A tyrosine on one of the target's helices lies among leucines, isoleucines and a proline, forming a largely nonpolar site with a few polar neighbours. The target is a helix-turn-helix domain-containing protein from Micrococcaceae, and the binder is a nanobody. All structures and binding effects described here are computed estimates that only experiments could confirm.

Target sequence: MIVKHIKSDTPPTLPLWPDAAHELGIGRSTAYELVRTNQFPIRVLRLGKKILVSRADLNRYLGIDPDHAA

Starting nanobody: QVQLVESGGGLVQAGDSLRLACAASGIIFSLAYIGWFRQAPGKEREYIARINPVRGKTYYADSVKGRYTISRDNAKNTAYLQMNSLKPEDTANYYCAAARTAGDLTTVEEYDYWGQGTQVTVSS

This is the structural model for those sequences.
């Protein structure tokens, strides 16, 4: 039996600022500097001027069990 | 560049306690995974403990669970390993290590940066 992954209301990505940065406990200038210098701890997705972070990758970095992601 | 400097090692008797420190520079410490490993003479480097960034969840190898406590002080860019009830078999060179990305982080290859080590010798 194949278990289909069901989309949740939680977006699959979130903005670097303010969303991801707030969860990491870092300020705006620190967040952008880490990305600019390739020191950000999570892969980023660049869409034009927007910098996004995967929800799944951020949760893994934070040590959040999928049952506690809500 | 990134430096990790361990301190607090020394010669102690069985049953004693020691606290090791790992001072970090050149890295955003609050965002780093910090691990402790040890290497006894003639043995491979052994995973002991790690502490996650941000939320600070801790993990321990079975060989030290209940006797060792890892902690971090992000304001001082320093991690600690409190070692209690020391035994002669705990004699080893103790290494601090840092990683920037998630993983199991129980293997040497998963850590990006390493300290030079601090010797702990436990006599009976």
């Amino acid at each position: 039996m194949i278990v289909k992954h069901i989309k949740s209301d939680t977006p699959p990505t979130l903005p670097l600022w303010p969303d991801a940065a707030h969860e990491l406990g870092i300020g705006r200038s620190t967040a952008y500097e880490l990305v600019r210098t390739n020191q950000f701890p999570i892969r980023v997705l660049r869409l034009g001027k927007k910098i996004l972070v995967s929800r799944a990758d951020l949760n893994r970095y934070l040590g959040i069990d999928p049952d506690h992601a809500a | 560049q990134v430096q990790l400097v361990e301190s607090g090692g020394g010669l102690v008797q069985a049953g004693d306690s020691l606290r090791l420190a790992c001072a970090a520079s050149g890295i955003i410490f609050s965002l780093a995974y910090i691990g402790w490993f040890r290497q006894a003479p003639g043995k491979e480097r052994e995973y002991i403990a790690r502490i996650n960034p941000v939320r600070g969840k801790t993990y321990y190898a079975d060989s030290v669970k209940g006797r060792y406590t890892i902690s971090r002080d992000n304001a001082k860019n320093t991690a600690y390993l409190q070692m209690n009830s020391l035994k002669p078999e705990d004699t080893a060179n103790y290494y601090c290590a840092a990683a920037r990305t998630a993983g199991d982080l129980t293997t040497v290859e998963e850590y990006d940066y390493w300290g030079q080590g601090t010797q702990v010798t436990v006599s009976s």

Residues are numbered sequentially along each chain, without an antibody numbering scheme. That tyrosine is the target's Tyr61, and the nanobody approaches it and its surroundings with three loops, CDR1, CDR2 and CDR3. Every mutation is in the nanobody, and each mutant is compared with the parent sequence, meaning the best design so far.

Q: In CDR1, Leu31 rests against the target's Ile26 and Pro41, and its backbone hydrogen-bonds to the target's Tyr61. How does Leu31Asn affect predicted affinity?

A: Predicted affinity decreases. The mutant has no reliably modelled binding position. Asparagine is close to leucine in size, but its polar amide is probably a poor partner for these nonpolar side chains.

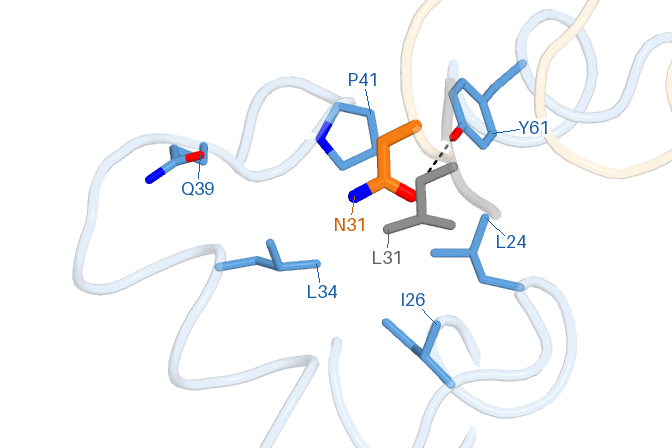
Leu31Asn near the target's Ile26, Pro41 and Tyr61, with the old side chain gray, the new one orange and target residues blue. These views use one predicted model apiece and draw its polar contacts as dashes; a bond that most other predictions lack is treated as absent in the text.

Q: Arg100 in CDR3 hydrogen-bonds to Gln39 in a target loop. What verdict would you give Arg100Asn?

A: Unfavourable; predicted binding goes down. The complex cannot be modelled with confidence. Asparagine can form hydrogen bonds, but it may lack the reach or charge that arginine supplies.

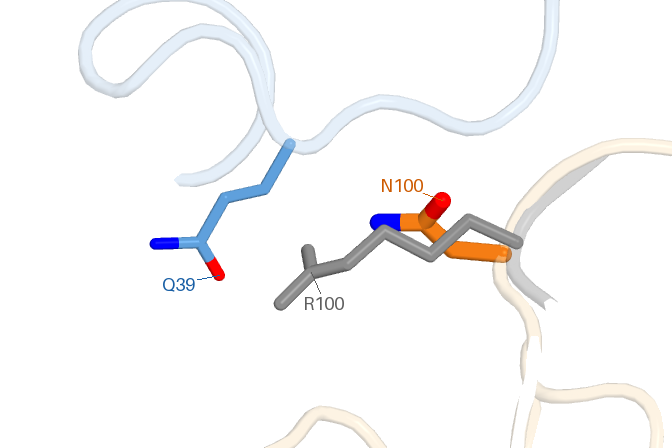
Arg100Asn beside the target's Gln39.

Q: Arg55 in CDR2 lies against the target's Ile64, while Arg100 bonds to the target's Gln39. Is Arg55Gly/Arg100Val expected to be enhancing, neutral or detrimental?

A: Detrimental, by prediction, and the binder's placement is uncertain. Glycine has no side chain to pack and valine's cannot hydrogen-bond, so either mutation could be responsible.

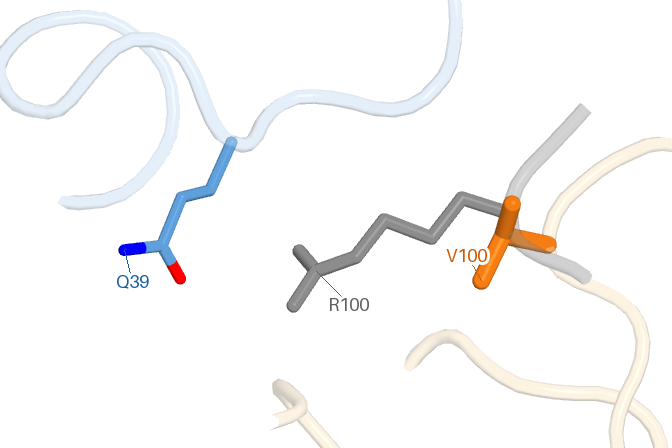
Arg100Val, one mutation of the pair, beside the target's Gln39.

Q: Evaluate the effect on affinity of Arg100Gln, which replaces the binder's hydrogen-bond partner for the target's Gln39.

A: Computed affinity decreases, with no dependable binding geometry. Glutamine is longer than asparagine yet also falls short, suggesting that a neutral amide cannot stand in for arginine here.

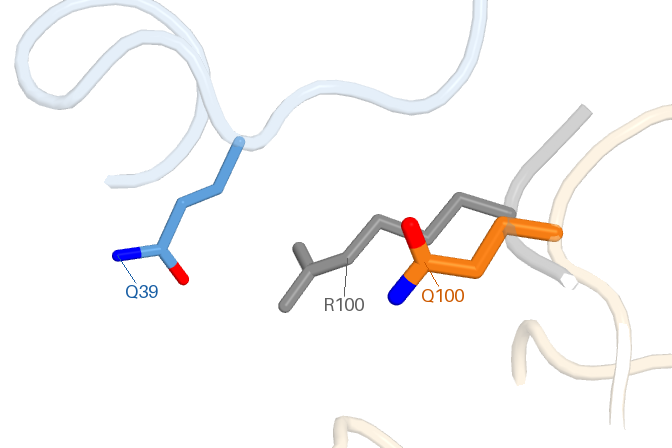
Arg100Gln with the target's Gln39.

Q: Leu31 meets the target's Ile26 and Pro41 with its side chain, and Tyr61 with its backbone. What is your verdict on Leu31Pro?

A: Unfavourable; modelled binding goes down. No clear arrangement of the complex emerges. Proline is nonpolar, but it is shorter, lacks a backbone NH and restricts the loop's shape, any of which could disturb these contacts.

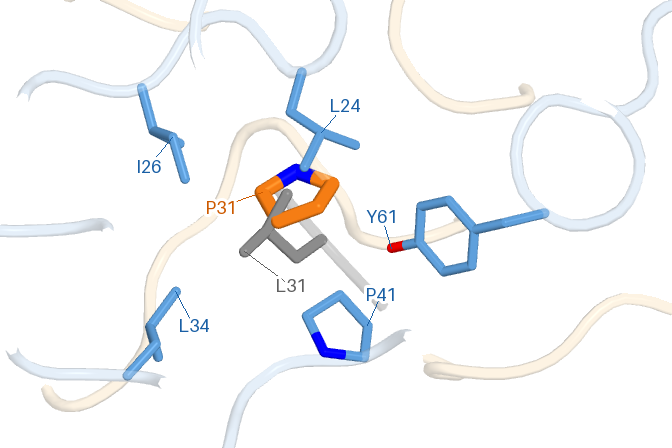
Leu31Pro among the target's Leu24, Ile26, Pro41 and Tyr61.

Q: Ile28 in CDR1 touches Leu34 on a target helix, and Leu31 contacts the target's Ile26, Pro41 and Tyr61. How would you classify Ile28Phe/Leu31Met?

A: Detrimental to predicted affinity. The mutant's position on the target is unresolved. Both replacements remain hydrophobic, so shape is a likelier problem than polarity, though this pair alone cannot show which mutation matters.

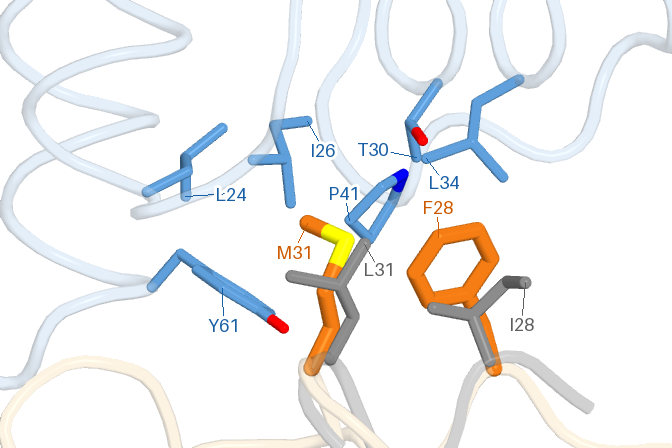
Ile28Phe/Leu31Met near the target's Ile26, Thr30, Leu34, Pro41 and Tyr61.

Q: The binder's Arg55 leans on Ile64 in a target loop. Evaluate the effect of Arg55Phe on affinity.

A: Affinity is predicted to decrease, and no trustworthy model of the complex results. A nonpolar group seems a natural match for isoleucine, but a broad, rigid ring may not fit the available space.

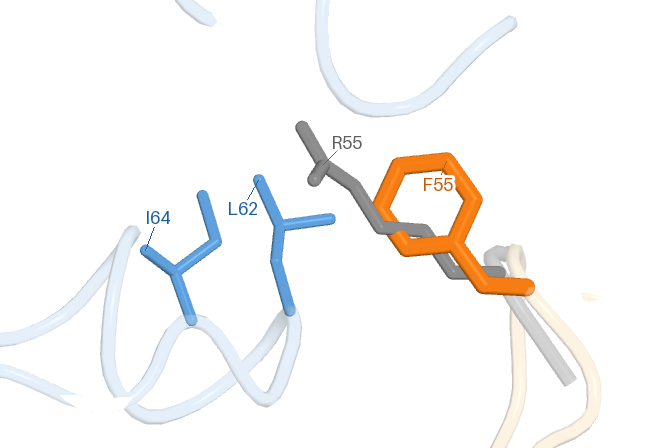
Arg55Phe beside the target's Leu62 and Ile64.

Q: The binder's Ile28 sits against the target's Leu34. What verdict would you give Ile28Phe alone?

A: Favourable; predicted binding goes up, and this mutant becomes the parent sequence. Phe28 keeps the Leu34 contact and extends to the target's Ile26 and Thr30, probably covering more nonpolar surface. This also points to Leu31Met as the liability in the earlier pair.

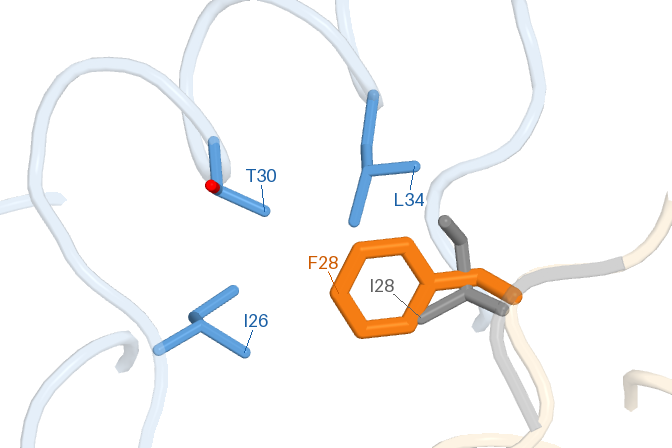
Ile28Phe with the target's Ile26, Thr30 and Leu34.

Q: In the new parent sequence, Arg55 still contacts the target's Ile64. Classify Arg55Ser: enhancing, neutral or detrimental?

A: Strongly detrimental to computed affinity. The binder cannot be placed reliably. Small, polar serine presumably offers little to replace the packing of arginine's hydrocarbon stem.

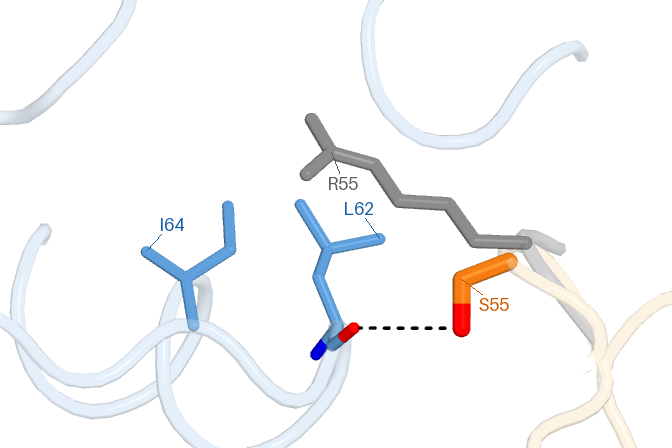
Arg55Ser near the target's Leu62 and Ile64.

Q: Leu31 now touches the target's Leu24 as well as Ile26 and Pro41, and keeps its backbone bond to Tyr61. Pro53 in CDR2 rests on that same tyrosine. What does Leu31Ile/Pro53Phe do to affinity?

A: Predicted affinity decreases sharply, leaving the binding mode in doubt. Isoleucine branches closer to the backbone than leucine, while phenylalanine adds bulk and removes proline's constraint on the loop. Their effects cannot be separated.

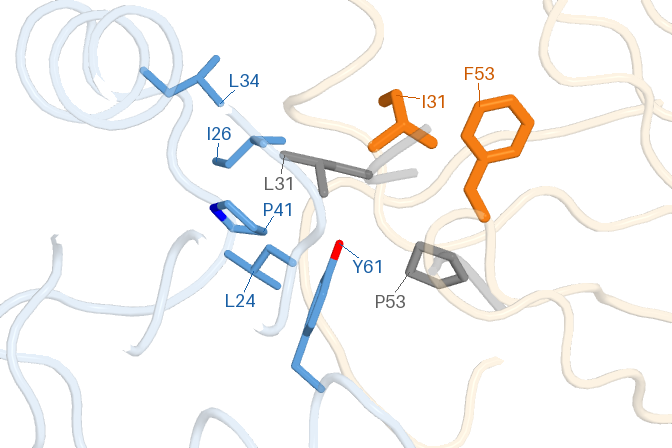
Leu31Ile/Pro53Phe, laid onto the earlier design's pose, near the target's Leu24, Ile26, Pro41 and Tyr61.

Q: Thr101 in CDR3 only grazes the target's Pro41. What verdict would you give Thr101Ile?

A: Unfavourable; binding is expected to go down. Ile101 does make fuller contact with Pro41, so the contacts do not explain the loss. Closer packing at one spot need not improve the whole interface.

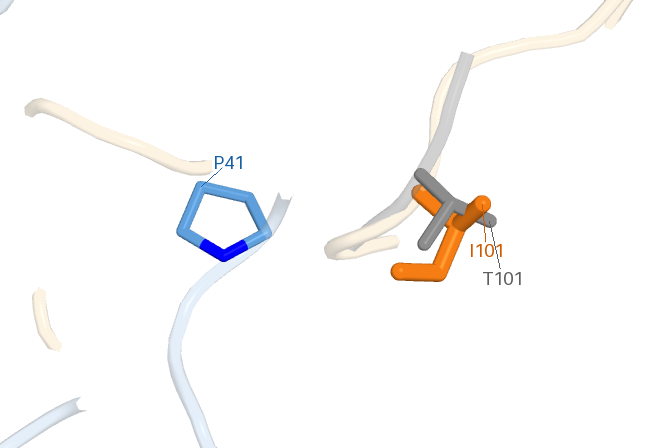
Thr101Ile beside the target's Pro41.

Q: Val54 in CDR2 nestles against the target's Leu24 and Leu62, while Arg100 now just brushes the target's Gln39, Pro41 and Tyr61. How would you classify Val54Ile/Arg100Leu?

A: Strongly detrimental in the prediction, with no settled placement on the target. The larger isoleucine may crowd the target's leucines, and Leu100 gives up arginine's reach and charge. Either or both could contribute.

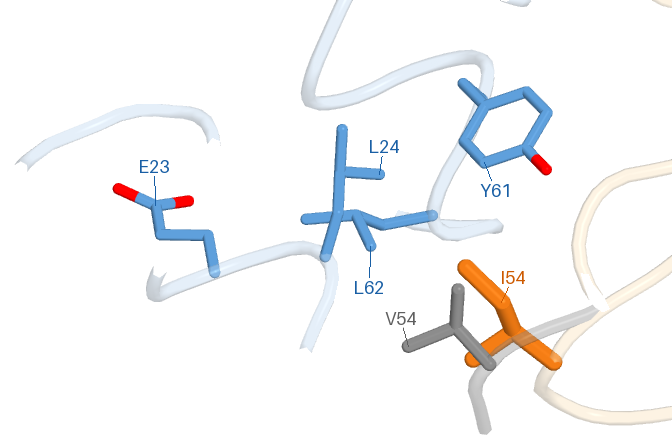
Val54Ile, one mutation of the pair, near the target's Glu23, Leu24, Tyr61 and Leu62.

Q: Evaluate the effect on affinity of Arg55Leu, where the binder's arginine lies along the target's Ile64.

A: Modelled affinity increases, and this mutant becomes the parent sequence. Leu55 settles against the target's Leu62. A medium-sized aliphatic side chain seems to suit this patch, offering more nonpolar surface than serine without phenylalanine's rigid bulk.

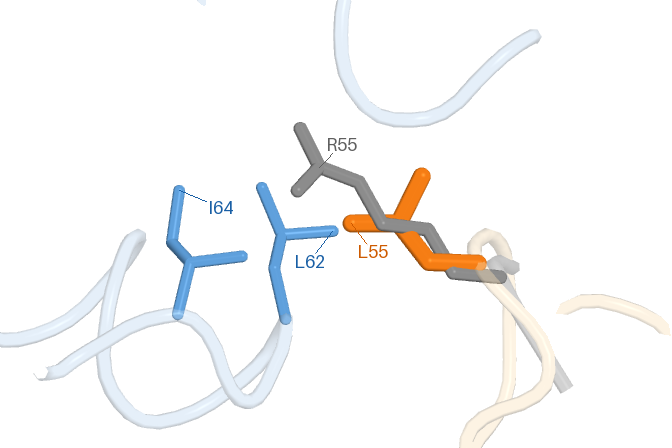
Arg55Leu with the target's Leu62 and Ile64.

Q: Ala102 in CDR3 sits against Arg60 on a target helix. What is your verdict on Ala102Leu?

A: Very unfavourable; predicted binding drops steeply. Leu102 still contacts Arg60 and gains no new partner. The contacts give no clear cause, though the space may suit only a small side chain.

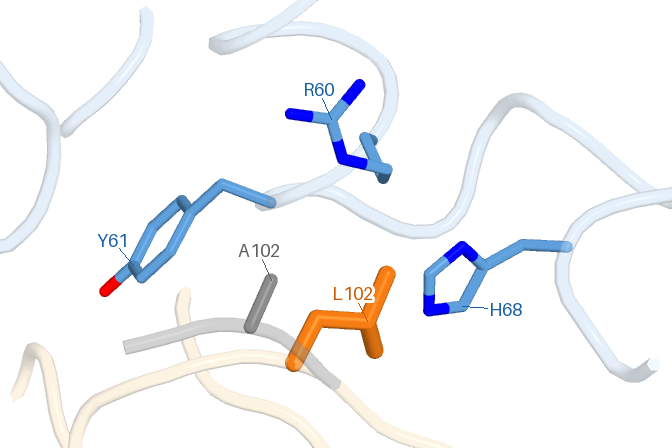
Ala102Leu near the target's Arg60, Tyr61 and His68.

Q: The binder's Arg100 makes only glancing contact with the target's Asn38, Gln39, Pro41 and Tyr61. Is Arg100Met enhancing, neutral or detrimental?

A: Detrimental to computed affinity. Met100 still skims Pro41 and Tyr61 but loses the polar Asn38 and Gln39. Since both amide and nonpolar replacements fare worse, arginine's length and charged tip may matter together, even when its contacts look light.

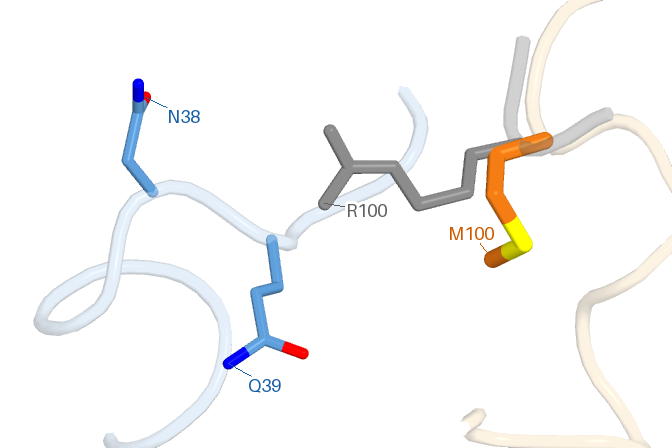
Arg100Met near the target's Asn38 and Gln39.

Q: Ala32 in CDR1 lightly touches the target's Tyr61. Evaluate the effect of Ala32Leu on affinity.

A: Predicted affinity decreases sharply. Leu32 makes no consistent contact with the target. Its bulk may instead distort CDR1, shifting the neighbouring binder residues that meet Tyr61.

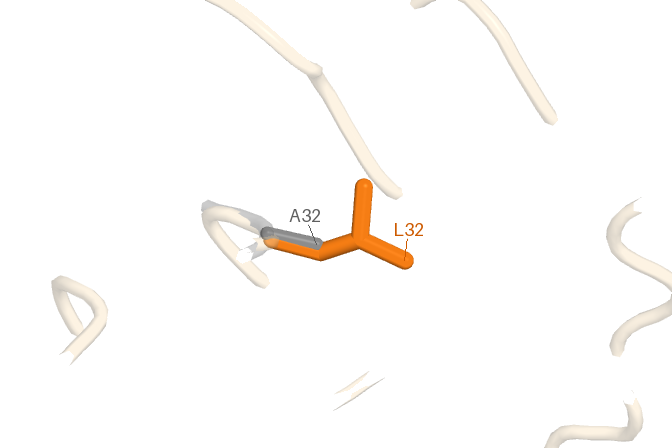
Ala32Leu, with no target residue close enough to be drawn.

Q: In the current parent sequence, Thr101 rests on the target's Pro41. What verdict would you give Thr101Arg?

A: Neutral; predicted binding is about flat, and the parent sequence keeps threonine. Arg101 has only a faint contact with Pro41. Together with the isoleucine result, this suggests that tight packing here counts for little.

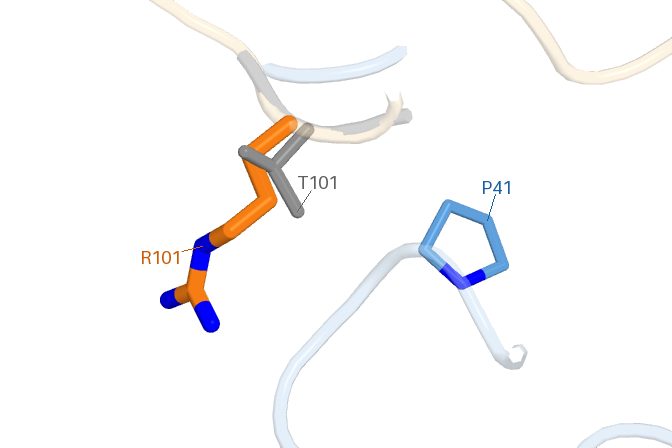
Thr101Arg beside the target's Pro41.

Q: Tyr33 in CDR1 lies against the target's Tyr61 and hydrogen-bonds to its backbone. Asn52 in CDR2 grazes the target's Leu62 and Gly63. Classify Tyr33Phe/Asn52Leu: enhancing, neutral or detrimental?

A: Enhancing, by prediction, and both mutations are kept. Phe33 loses the hydrogen bond but stays against Tyr61, while Leu52 lightly touches the target's Tyr61, Leu62 and Gly63. Burying fewer polar groups may help on this nonpolar surface, but neither mutation is tested alone, so neither can take the credit.

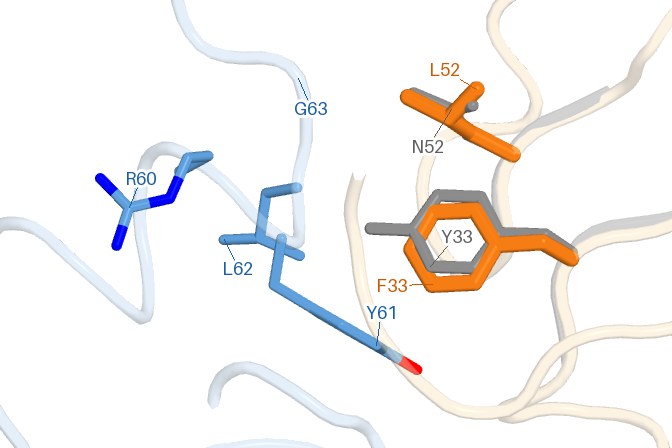
Tyr33Phe/Asn52Leu near the target's Arg60, Tyr61, Leu62 and Gly63.

The best design overall carries Ile28Phe/Tyr33Phe/Asn52Leu/Arg55Leu. It is predicted to bind far better than the starting nanobody, and its interface is modelled with confidence.

Final nanobody: QVQLVESGGGLVQAGDSLRLACAASGIFFSLAFIGWFRQAPGKEREYIARILPVLGKTYYADSVKGRYTISRDNAKNTAYLQMNSLKPEDTANYYCAAARTAGDLTTVEEYDYWGQGTQVTVSS

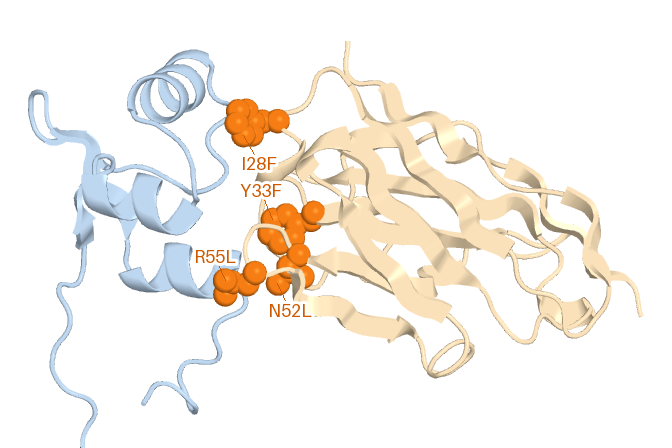
The whole final complex, with the target pale blue, the binder pale orange and the side chains that differ from the start shown as orange spheres.

For this target, the predictions favour well-fitted nonpolar contacts around its Tyr61. In CDR1, they favour an aromatic Phe28 across the target's Ile26, Thr30 and Leu34, and Leu31 against the target's Leu24, Ile26 and Pro41, with a backbone hydrogen bond to Tyr61. The binder's Phe33 and Pro53 also rest on that tyrosine, with Phe33 supported only in combination with Leu52. In CDR2, aliphatic side chains carry the rest of the patch: Val54 meets the target's Leu24 and Leu62, and Leu55 meets Leu62 and, in the final model, Ile64.

In CDR3, the predictions favour keeping Arg100 near the target's Gln39 and a small Ala102 against the target's Arg60. Binder position 101, by the target's Pro41, accepts threonine or arginine better than isoleucine. The changes to avoid are replacing Leu31 or Arg100, putting serine or phenylalanine at position 55, and enlarging Ala32 or Ala102 to leucine. Added hydrophobicity appears to improve predicted binding only where the side chain's size and shape fit the site.